User: I'm starting from a nanobody and a bacterial target, the plasmid maintenance system antidote protein from Alphaproteobacteria, possibly just one domain of it.
Target sequence: MIWNSSIDDERRNVTGHPGEALADELAARNVSVASLSQATRLTISQLIDIIHGYRPINTDTALRLAGFFGSSARFWLDRQAAYDRTVRRDV
Starting nanobody: EVQLVESGGGLVQPGGSLRLSCAASGRTSSVFIMAWFRQAPGQEREFVAGILVGFGRTLYADSVRGRFTNSRDNSKNTLYLQMNSLRAEDTAVYYCAATDRVGSRVRTSEGGYNYWGQGTLVTVSS

Computed backbone of the complex, before any changes:
């Protein structure tokens, strides 16, 4: 498997699922999932599922995250769409 | 809180294999990264392998790549380390580690992890 032959490569930071981007933003700002949940009114369970890659980011979630981070909802939705294409392509 | 219990250590001949297990319990839904570290006598604890919970992306130390396989059983909250082609220099106490600090990259320093098991001894000797 080619991706296992490339360890600790900084290029592996290109996220497939927007949950990886969410995890990175929280880490960079030292914000807990609990604090994000409170600020966005998304449940802790929803956020954890997104971070783990088990739940997609829908439009409502993207708007709430954009409001908190000061980014556009398109940032999250484009990453979700890119992830969805990657999963389909590799089937 | 998260509890980690390692098992599967033992005595094995060079070239042999062992499979280590790390059972996680407690608030395991908040664990984002799990890893194996090891410590040989007189040495500092060193990173062996790590895995992102959920995505399953793995990272290996150069010294074990190609010989060790890190994997996770989501249904049992159990991390495995399959160790093949064991060498004398693999002799160490192996520790399971986990962190509830969110991130998308496996951390290779012990300071990146805040939950630790008690360790399991692996001895590779003829």
């Amino acid at each position: 498997m080619i991706w296992n032959s490339s360890i600790d490569d900084e290029r592996r930071n290109v996220t497939g699922h927007p949950g990886e981007a969410l995890a990175d933003e929280l880490a960079a700002r030292n914000v807990s999932v609990a604090s994000l949940s409170q600020a966005t009114r998304l449940t802790i369970s929803q956020l954890i599922d997104i971070i783990h890659g088990y739940r997609p980011i829908n439009t409502d979630t993207a708007l709430r995250l954009a409001g908190f981070f000061g980014s556009s909802a398109r940032f999250w939705l484009d990453r979700q769409a890119a992830y969805d294409r990657t999963v389909r392509r590799d089937v | 809180e998260v509890q980690l219990v390692e098992s599967g250590g033992g005595l094995v001949q060079p070239g042999g294999s062992l499979r280590l297990s790390c059972a996680a319990s407690g608030r395991t839904s908040s664990v984002f990264i799990m890893a194996w570290f090891r410590q040989a006598p007189g040495q500092e604890r060193e990173f062996v392998a790590g895995i992102l919970v959920g995505f399953g992306r793995t990272l290996y130390a150069d010294s074990v790549r190609g010989r060790f396989t890190n994997s996770r059983d989501n249904s049992k909250n159990t991390l495995y380390l399959q160790m093949n082609s064991l060498r004398a220099e693999d002799t160490a106490v192996y520790y399971c580690a986990a962190t509830d600090r969110v991130g998308s990259r496996v951390r290779t320093s012990e300071g990146g992890y805040n939950y630790w098991g008690q360790g399991t001894l692996v001895t590779v000797s003829s």
How does the binder sit?

Model: Residues are numbered sequentially along each chain. All the structures here, and every change in binding, are a model's predictions; nothing was measured. In the modelled pose, the binder's three CDR loops meet target helices carrying Glu20, Ala23, Asp24, Leu26, Ile51 and His52. From CDR1, Phe32 lies against Ile51 and His52. From CDR2, Val53 touches His52, Phe55 covers His17, Glu20, His52 and Gly53, and Arg57 forms a salt bridge with Glu20. From CDR3, Val102 nestles among Ala23, Leu26 and Ile51, while Ser104 meets Glu20 and hydrogen-bonds to Asp24. This is the first parent.

User: The first candidate is T58Y + T108P. What did those residues do?

Model: Thr58 in CDR2 and Thr108 in CDR3 have no lasting contact with the target. The candidate scores below the parent, which stays. The model doesn't place either new side chain reliably, so the contacts offer no explanation.

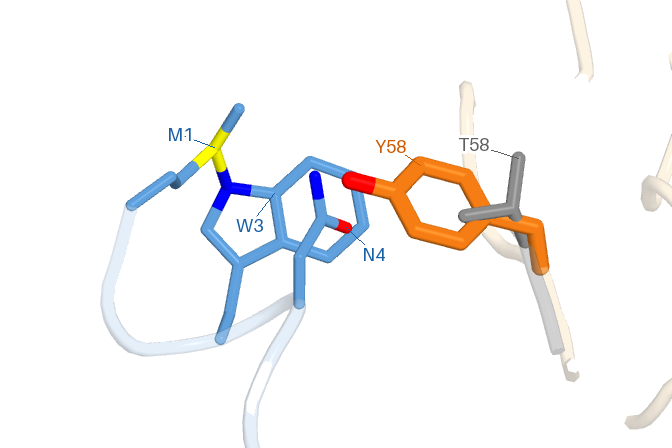
Close-up of T58Y laid onto the parent's pose, with the old side chain in gray, the new one in orange and target residues Met1, Trp3 and Asn4 in blue. The close-ups each come from a single predicted structure, whose polar contacts are dashed; only those that persist from model to model count as bonds in the text.

User: And F55G, in CDR2?

Model: Phe55 covers the target's His17, Glu20, His52 and Gly53. With glycine there, predicted affinity falls, and the parent is kept. Gly55 has no trustworthy placement. Glycine has no side chain, so lost packing is a likely reason in this parent.

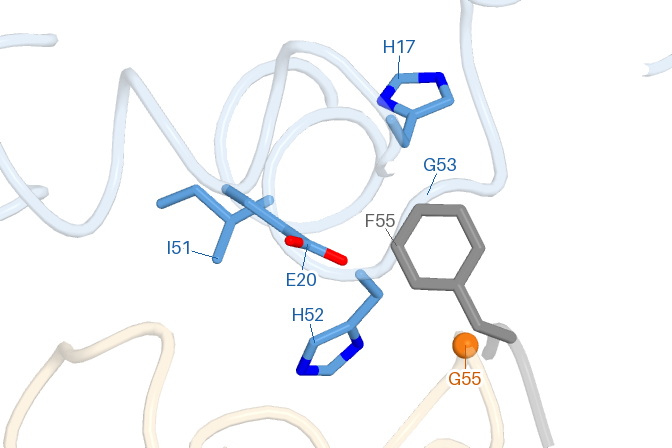
Close-up of F55G beside target residues His17, Glu20, Ile51, His52 and Gly53.

User: What about T58Y + R101T + T108P?

Model: This adds a CDR3 substitution, R101T, to the first candidate's pair. None of the three original residues holds a steady target contact. Computed binding goes down relative to the parent, which remains. No new contact can be assigned with confidence, and the cause stays open.

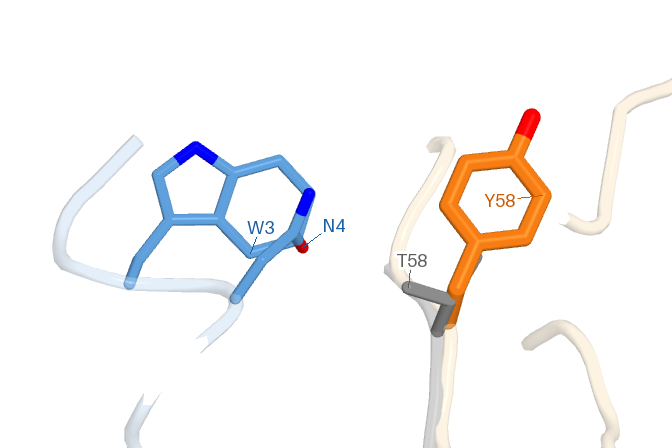
Close-up of T58Y laid onto the parent's pose, near target residues Trp3 and Asn4.

User: Next, L52N + T58Y, both in CDR2.

Model: Neither Leu52 nor Thr58 has a steady partner on the target. The candidate scores level with the parent, so the parent stays. Asn52 also makes no contact, and Tyr58 only grazes Asn4. The pose shifts: Val102 trades Ile51 for Val33, and the backbone of Ser104 gains a hydrogen bond to Asp24. Perhaps these gains and losses roughly cancel.

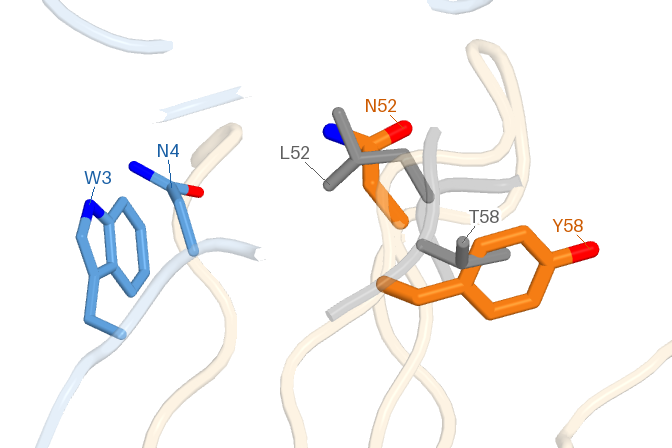
Close-up of L52N + T58Y near target residues Trp3 and Asn4.

User: And T58Y by itself?

Model: Thr58 contributes no steady contact to begin with. Alone, the substitution underperforms the parent in silico and isn't carried forward. Tyr58 has no dependable position in the model, so the contacts don't say why.

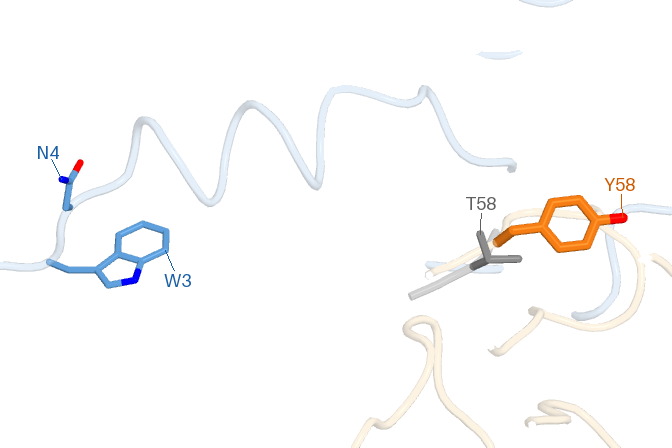
Close-up of T58Y near target residues Trp3 and Asn4.

User: Then G54A + G103A + N114D?

Model: Gly54 in CDR2 brushes His52 and Tyr54 of the target, Gly103 in CDR3 brushes Ala23, and Asn114 in CDR3 touches nothing steadily. Together, the substitutions are predicted to be damaging, and the parent stands. None of the new residues is placed reliably, and the blame can't be divided among the three.

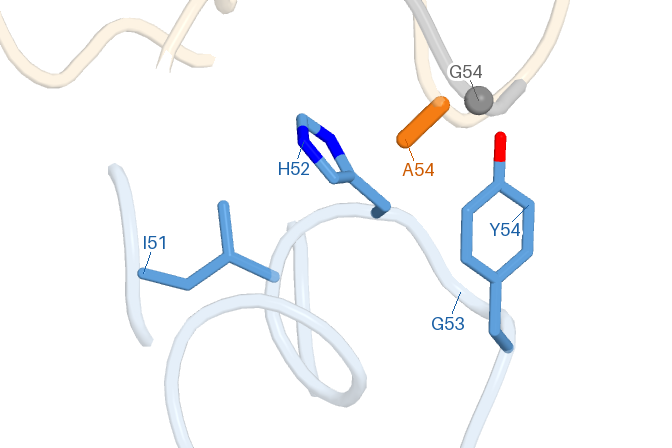
Close-up of G54A laid onto the parent's pose, near target residues Ile51, His52, Gly53 and Tyr54.

User: How about L52N alone?

Model: Leu52 has no steady target contact. Computed binding goes up, so L52N is carried forward in a new parent. Asn52 doesn't touch the target either. Elsewhere, Val102 moves from Ile51 to Val33, and the Ser104 backbone hydrogen-bonds to Asp24. Any benefit is therefore probably indirect, but the same shifts accompanied the level-scoring pair with T58Y, so they don't fully explain it.

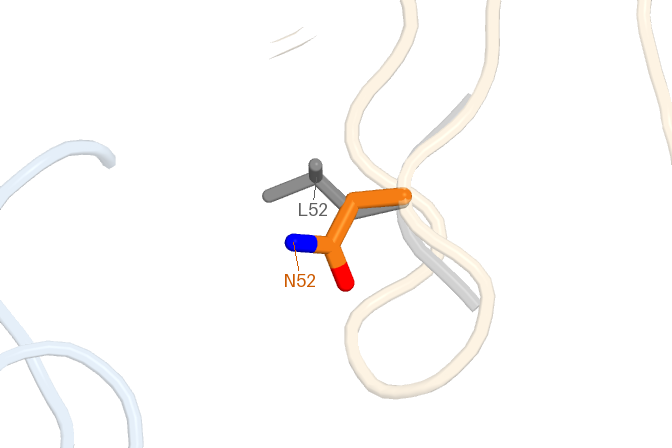
Close-up of L52N, where no target residue is close enough to be drawn.

User: On that parent, what does F32L do in CDR1?

Model: Phe32 packs against the target's Ile51 and His52. With leucine, predicted affinity falls steeply, and the parent is retained. Leu32 gets no reliable placement. Leucine is greasy but lacks an aromatic ring, which may be what this spot misses.

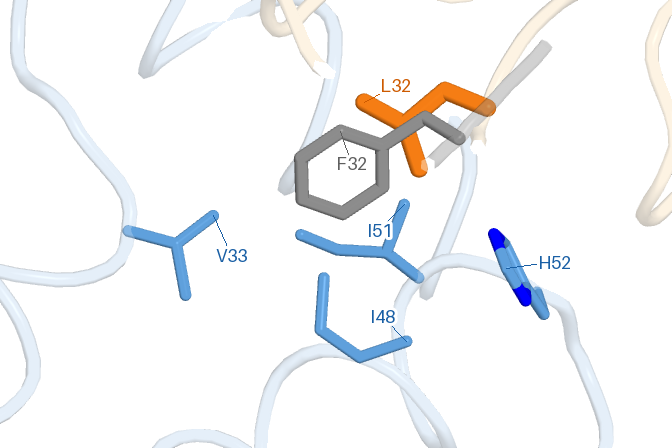
Close-up of F32L near target residues Val33, Ile48, Ile51 and His52.

User: And F32L + V53L?

Model: Phe32 has the contacts just described, and Val53 in CDR2 packs on His52. The pair scores far below the parent, which stays. Neither leucine is confidently placed. Since F32L alone is also strongly unfavorable, the loss of the ring could account for much of this; the share of V53L is unknown.

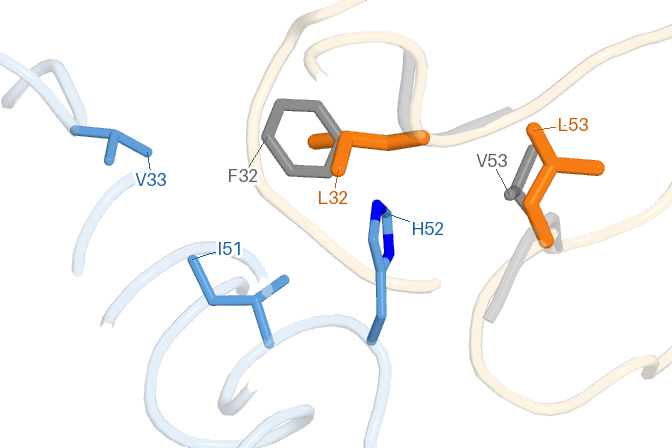
Close-up of F32L + V53L laid onto the parent's pose, near target residues Val33, Ile51 and His52.

User: Now F55G + T58Y, with L52N already in place.

Model: Phe55 covers His17, Glu20, His52 and Gly53; Thr58 has no steady contact. This candidate outperforms the parent in silico, so both substitutions are carried forward. The pose shifts. Gly55 grazes Arg12, while Tyr58 packs on Glu10, Arg11 and Arg12 and its side chain hydrogen-bonds to the backbone of Arg11. Binder Arg57 gains a salt bridge with Asp24, Arg65 gains one with Glu10, and Asn74 packs on Tyr54. The Ser29 backbone bond to His52 and Phe32's packing there are lost. Tyrosine can both pack and hydrogen-bond, which may help, but the credit belongs to the pair.

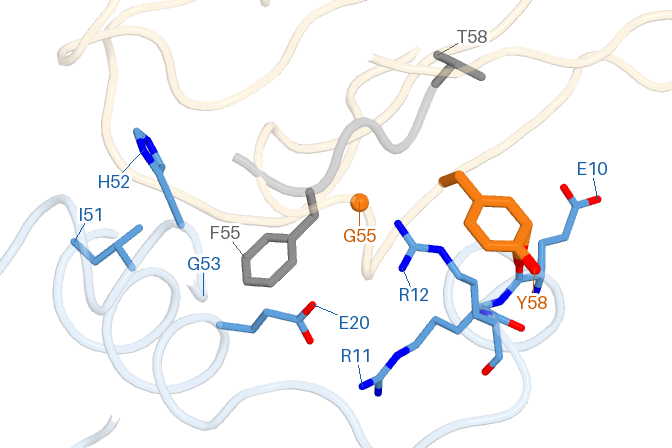
Close-up of F55G + T58Y near target residues Glu10, Arg11, Arg12, Glu20, Ile51, His52 and Gly53.

User: Next is S30I + T108P + G112Y.

Model: Ser30 in CDR1 and Thr108 and Gly112 in CDR3 all lack steady target contacts. Computed binding rises again, and all three substitutions join the parent. The new residues don't touch the target either. Elsewhere, Leu59 packs on Asp9 and Arg105 forms a salt bridge with Asp8. Arg57 now packs on Glu20 but loses its salt bridge there, and the side chains of Tyr58 and Ser104 lose hydrogen bonds to the backbones of Arg11 and Glu20. The new pairing of opposite charges may contribute; which substitution matters is unresolved.

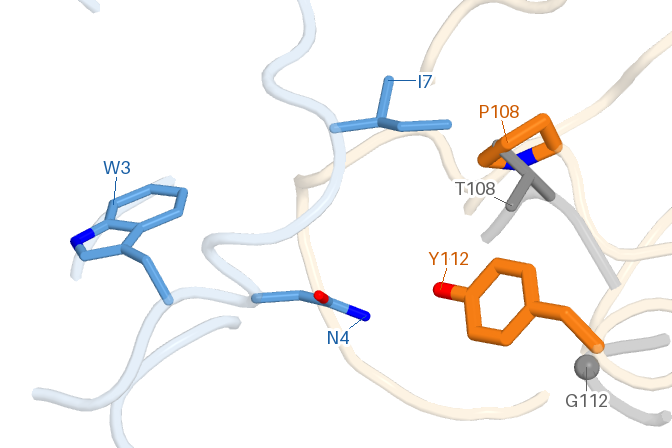
Close-up of T108P + G112Y near target residues Trp3, Asn4 and Ile7.

User: What about G56L in CDR2?

Model: Gly56 shares a backbone-to-backbone hydrogen bond with the target's Arg12. Leucine is predicted to be severely damaging, so the parent stays. Leu56 merely skims Arg12, Val14, Gly16, His17, Glu20 and Tyr83, and the pose shifts. Arg57 gains a salt bridge with Glu20 but loses its packing and salt bridge with Asp9; Tyr58 gains packing on Asp9, and the Gly55 backbone loses its bond to Arg12. Leucine's bulk is a plausible cause.

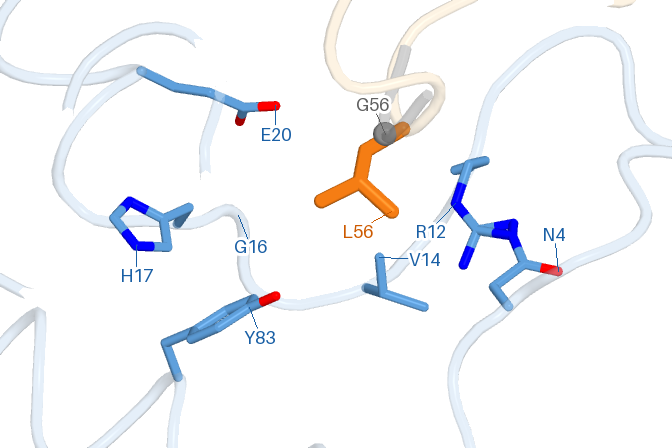
Close-up of G56L near target residues Asn4, Arg12, Val14, Gly16, His17, Glu20 and Tyr83.

User: And F32W + V106A?

Model: Phe32 now packs on Ile48 and Ile51. Val106 in CDR3 packs on Asp9 and hydrogen-bonds to it through its backbone. The candidate scores far below the parent, which is kept. Neither replacement is placed with confidence. Tryptophan is larger and alanine smaller than the original, so either change of size might hurt; the pair doesn't tell them apart.

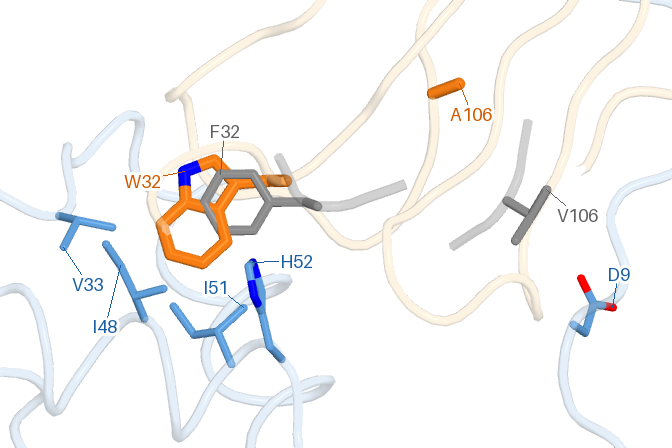
Close-up of F32W + V106A near target residues Asp9, Val33, Ile48, Ile51 and His52.

User: Try S29N + R57T + G103V.

Model: Ser29 in CDR1 skims Ile48 and His52, and Gly103 skims Ala23 and Asp24. Arg57 packs on Asp9, Arg11 and Glu20, with a salt bridge to Asp9, though it sits near the like charge of Arg11. Predicted affinity drops heavily, and the parent remains. No new side chain has a reliable position. Threonine carries no charge and can't replace the salt bridge, a likely factor, but the other two substitutions may also contribute.

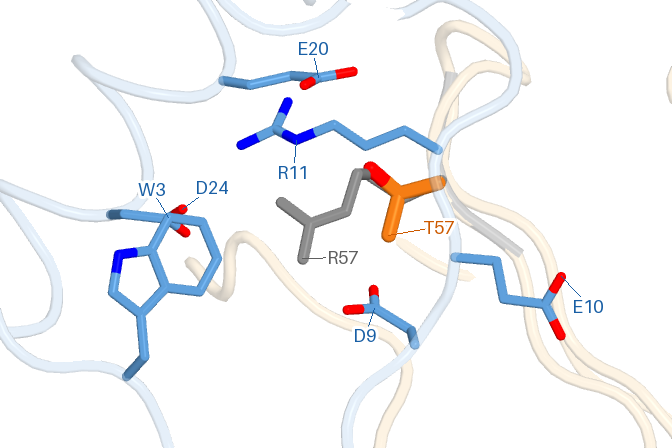
Close-up of R57T laid onto the parent's pose, near target residues Trp3, Asp9, Glu10, Arg11, Glu20 and Asp24.

User: Then G103R + S104G + R107Q, all in CDR3?

Model: Gly103 skims Ala23 and Asp24. Ser104 packs on Glu20 and hydrogen-bonds to Asp24 through both backbone and side chain. Arg107 has no steady contact. The trio greatly underperforms the parent in silico and is dropped. The new residues can't be placed reliably. Glycine at 104 can't supply the side-chain hydrogen bond, which may matter, but the three effects are inseparable.

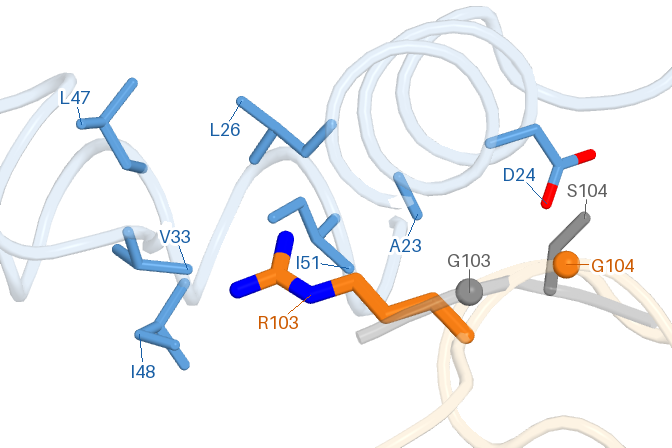
Close-up of G103R + S104G laid onto the parent's pose, near target residues Ala23, Asp24, Leu26, Val33, Leu47, Ile48 and Ile51.

User: And G103S alone?

Model: Gly103 lightly touches Ala23 and Asp24. Serine is predicted to be tolerated: the score is about even, so the parent is unchanged. Ser103 keeps the same light touches, and Phe32 regains packing on His52. Serine is small, which probably lets it fit.

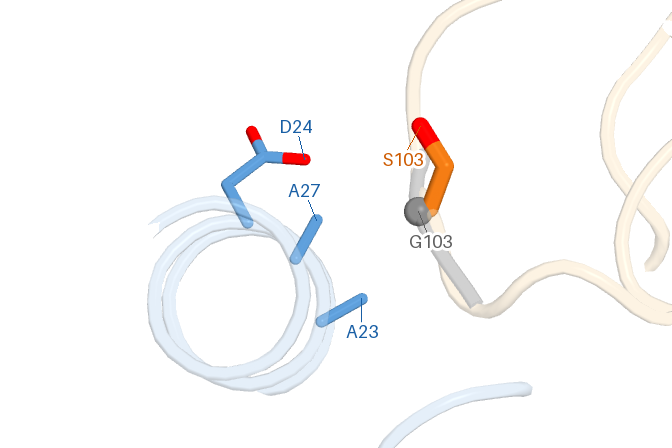
Close-up of G103S near target residues Ala23, Asp24 and Ala27.

User: So which design comes out on top?

Model: The parent carrying S30I, L52N, F55G, T58Y, T108P and G112Y. Its computed binding is far above the starting design's, though confidence in the modelled interface is only moderate.
Final nanobody: EVQLVESGGGLVQPGGSLRLSCAASGRTSIVFIMAWFRQAPGQEREFVAGINVGGGRYLYADSVRGRFTNSRDNSKNTLYLQMNSLRAEDTAVYYCAATDRVGSRVRPSEGYYNYWGQGTLVTVSS

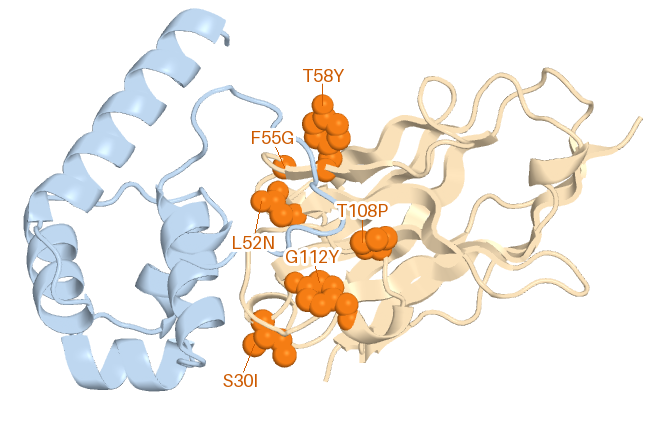
The whole final complex, with the target in pale blue, the binder in pale orange and the side chains that differ from the start as orange spheres.

User: What does this target want from a binder?

Model: The predictions favor an aromatic side chain at 32, set against Ile48 and Ile51. Phenylalanine is the best supported: leucine alone is strongly unfavorable, while tryptophan was tried only alongside V106A.

In CDR2, they favor glycine at 55 with tyrosine at 58, beside Glu10, Arg11 and Arg12, but as a pair and with Asn52 present. Each alone scored worse in the starting design. Position 56 should stay glycine; avoid leucine's bulk there.

The target's acids suit positive charge: Arg57 faces Asp9, Arg65 faces Glu10 and Arg105 faces Asp8. Only Arg57 was replaced, and in a group, so its own weight is uncertain.

In CDR3, small hydrophobic Val102 fits among Ala23, Leu26 and Ala27, though it was never varied. Ser104 offers polar contact to Asp24, and its loss was tested only in a group. Position 103 accepts glycine or serine; alanine, valine and arginine appeared only in losing groups, so caution is sensible.

Finally, residues away from the target can matter. Asn52 helps without touching it, and Ile30, Pro108 and Tyr112 help as a set, with their separate roles unknown.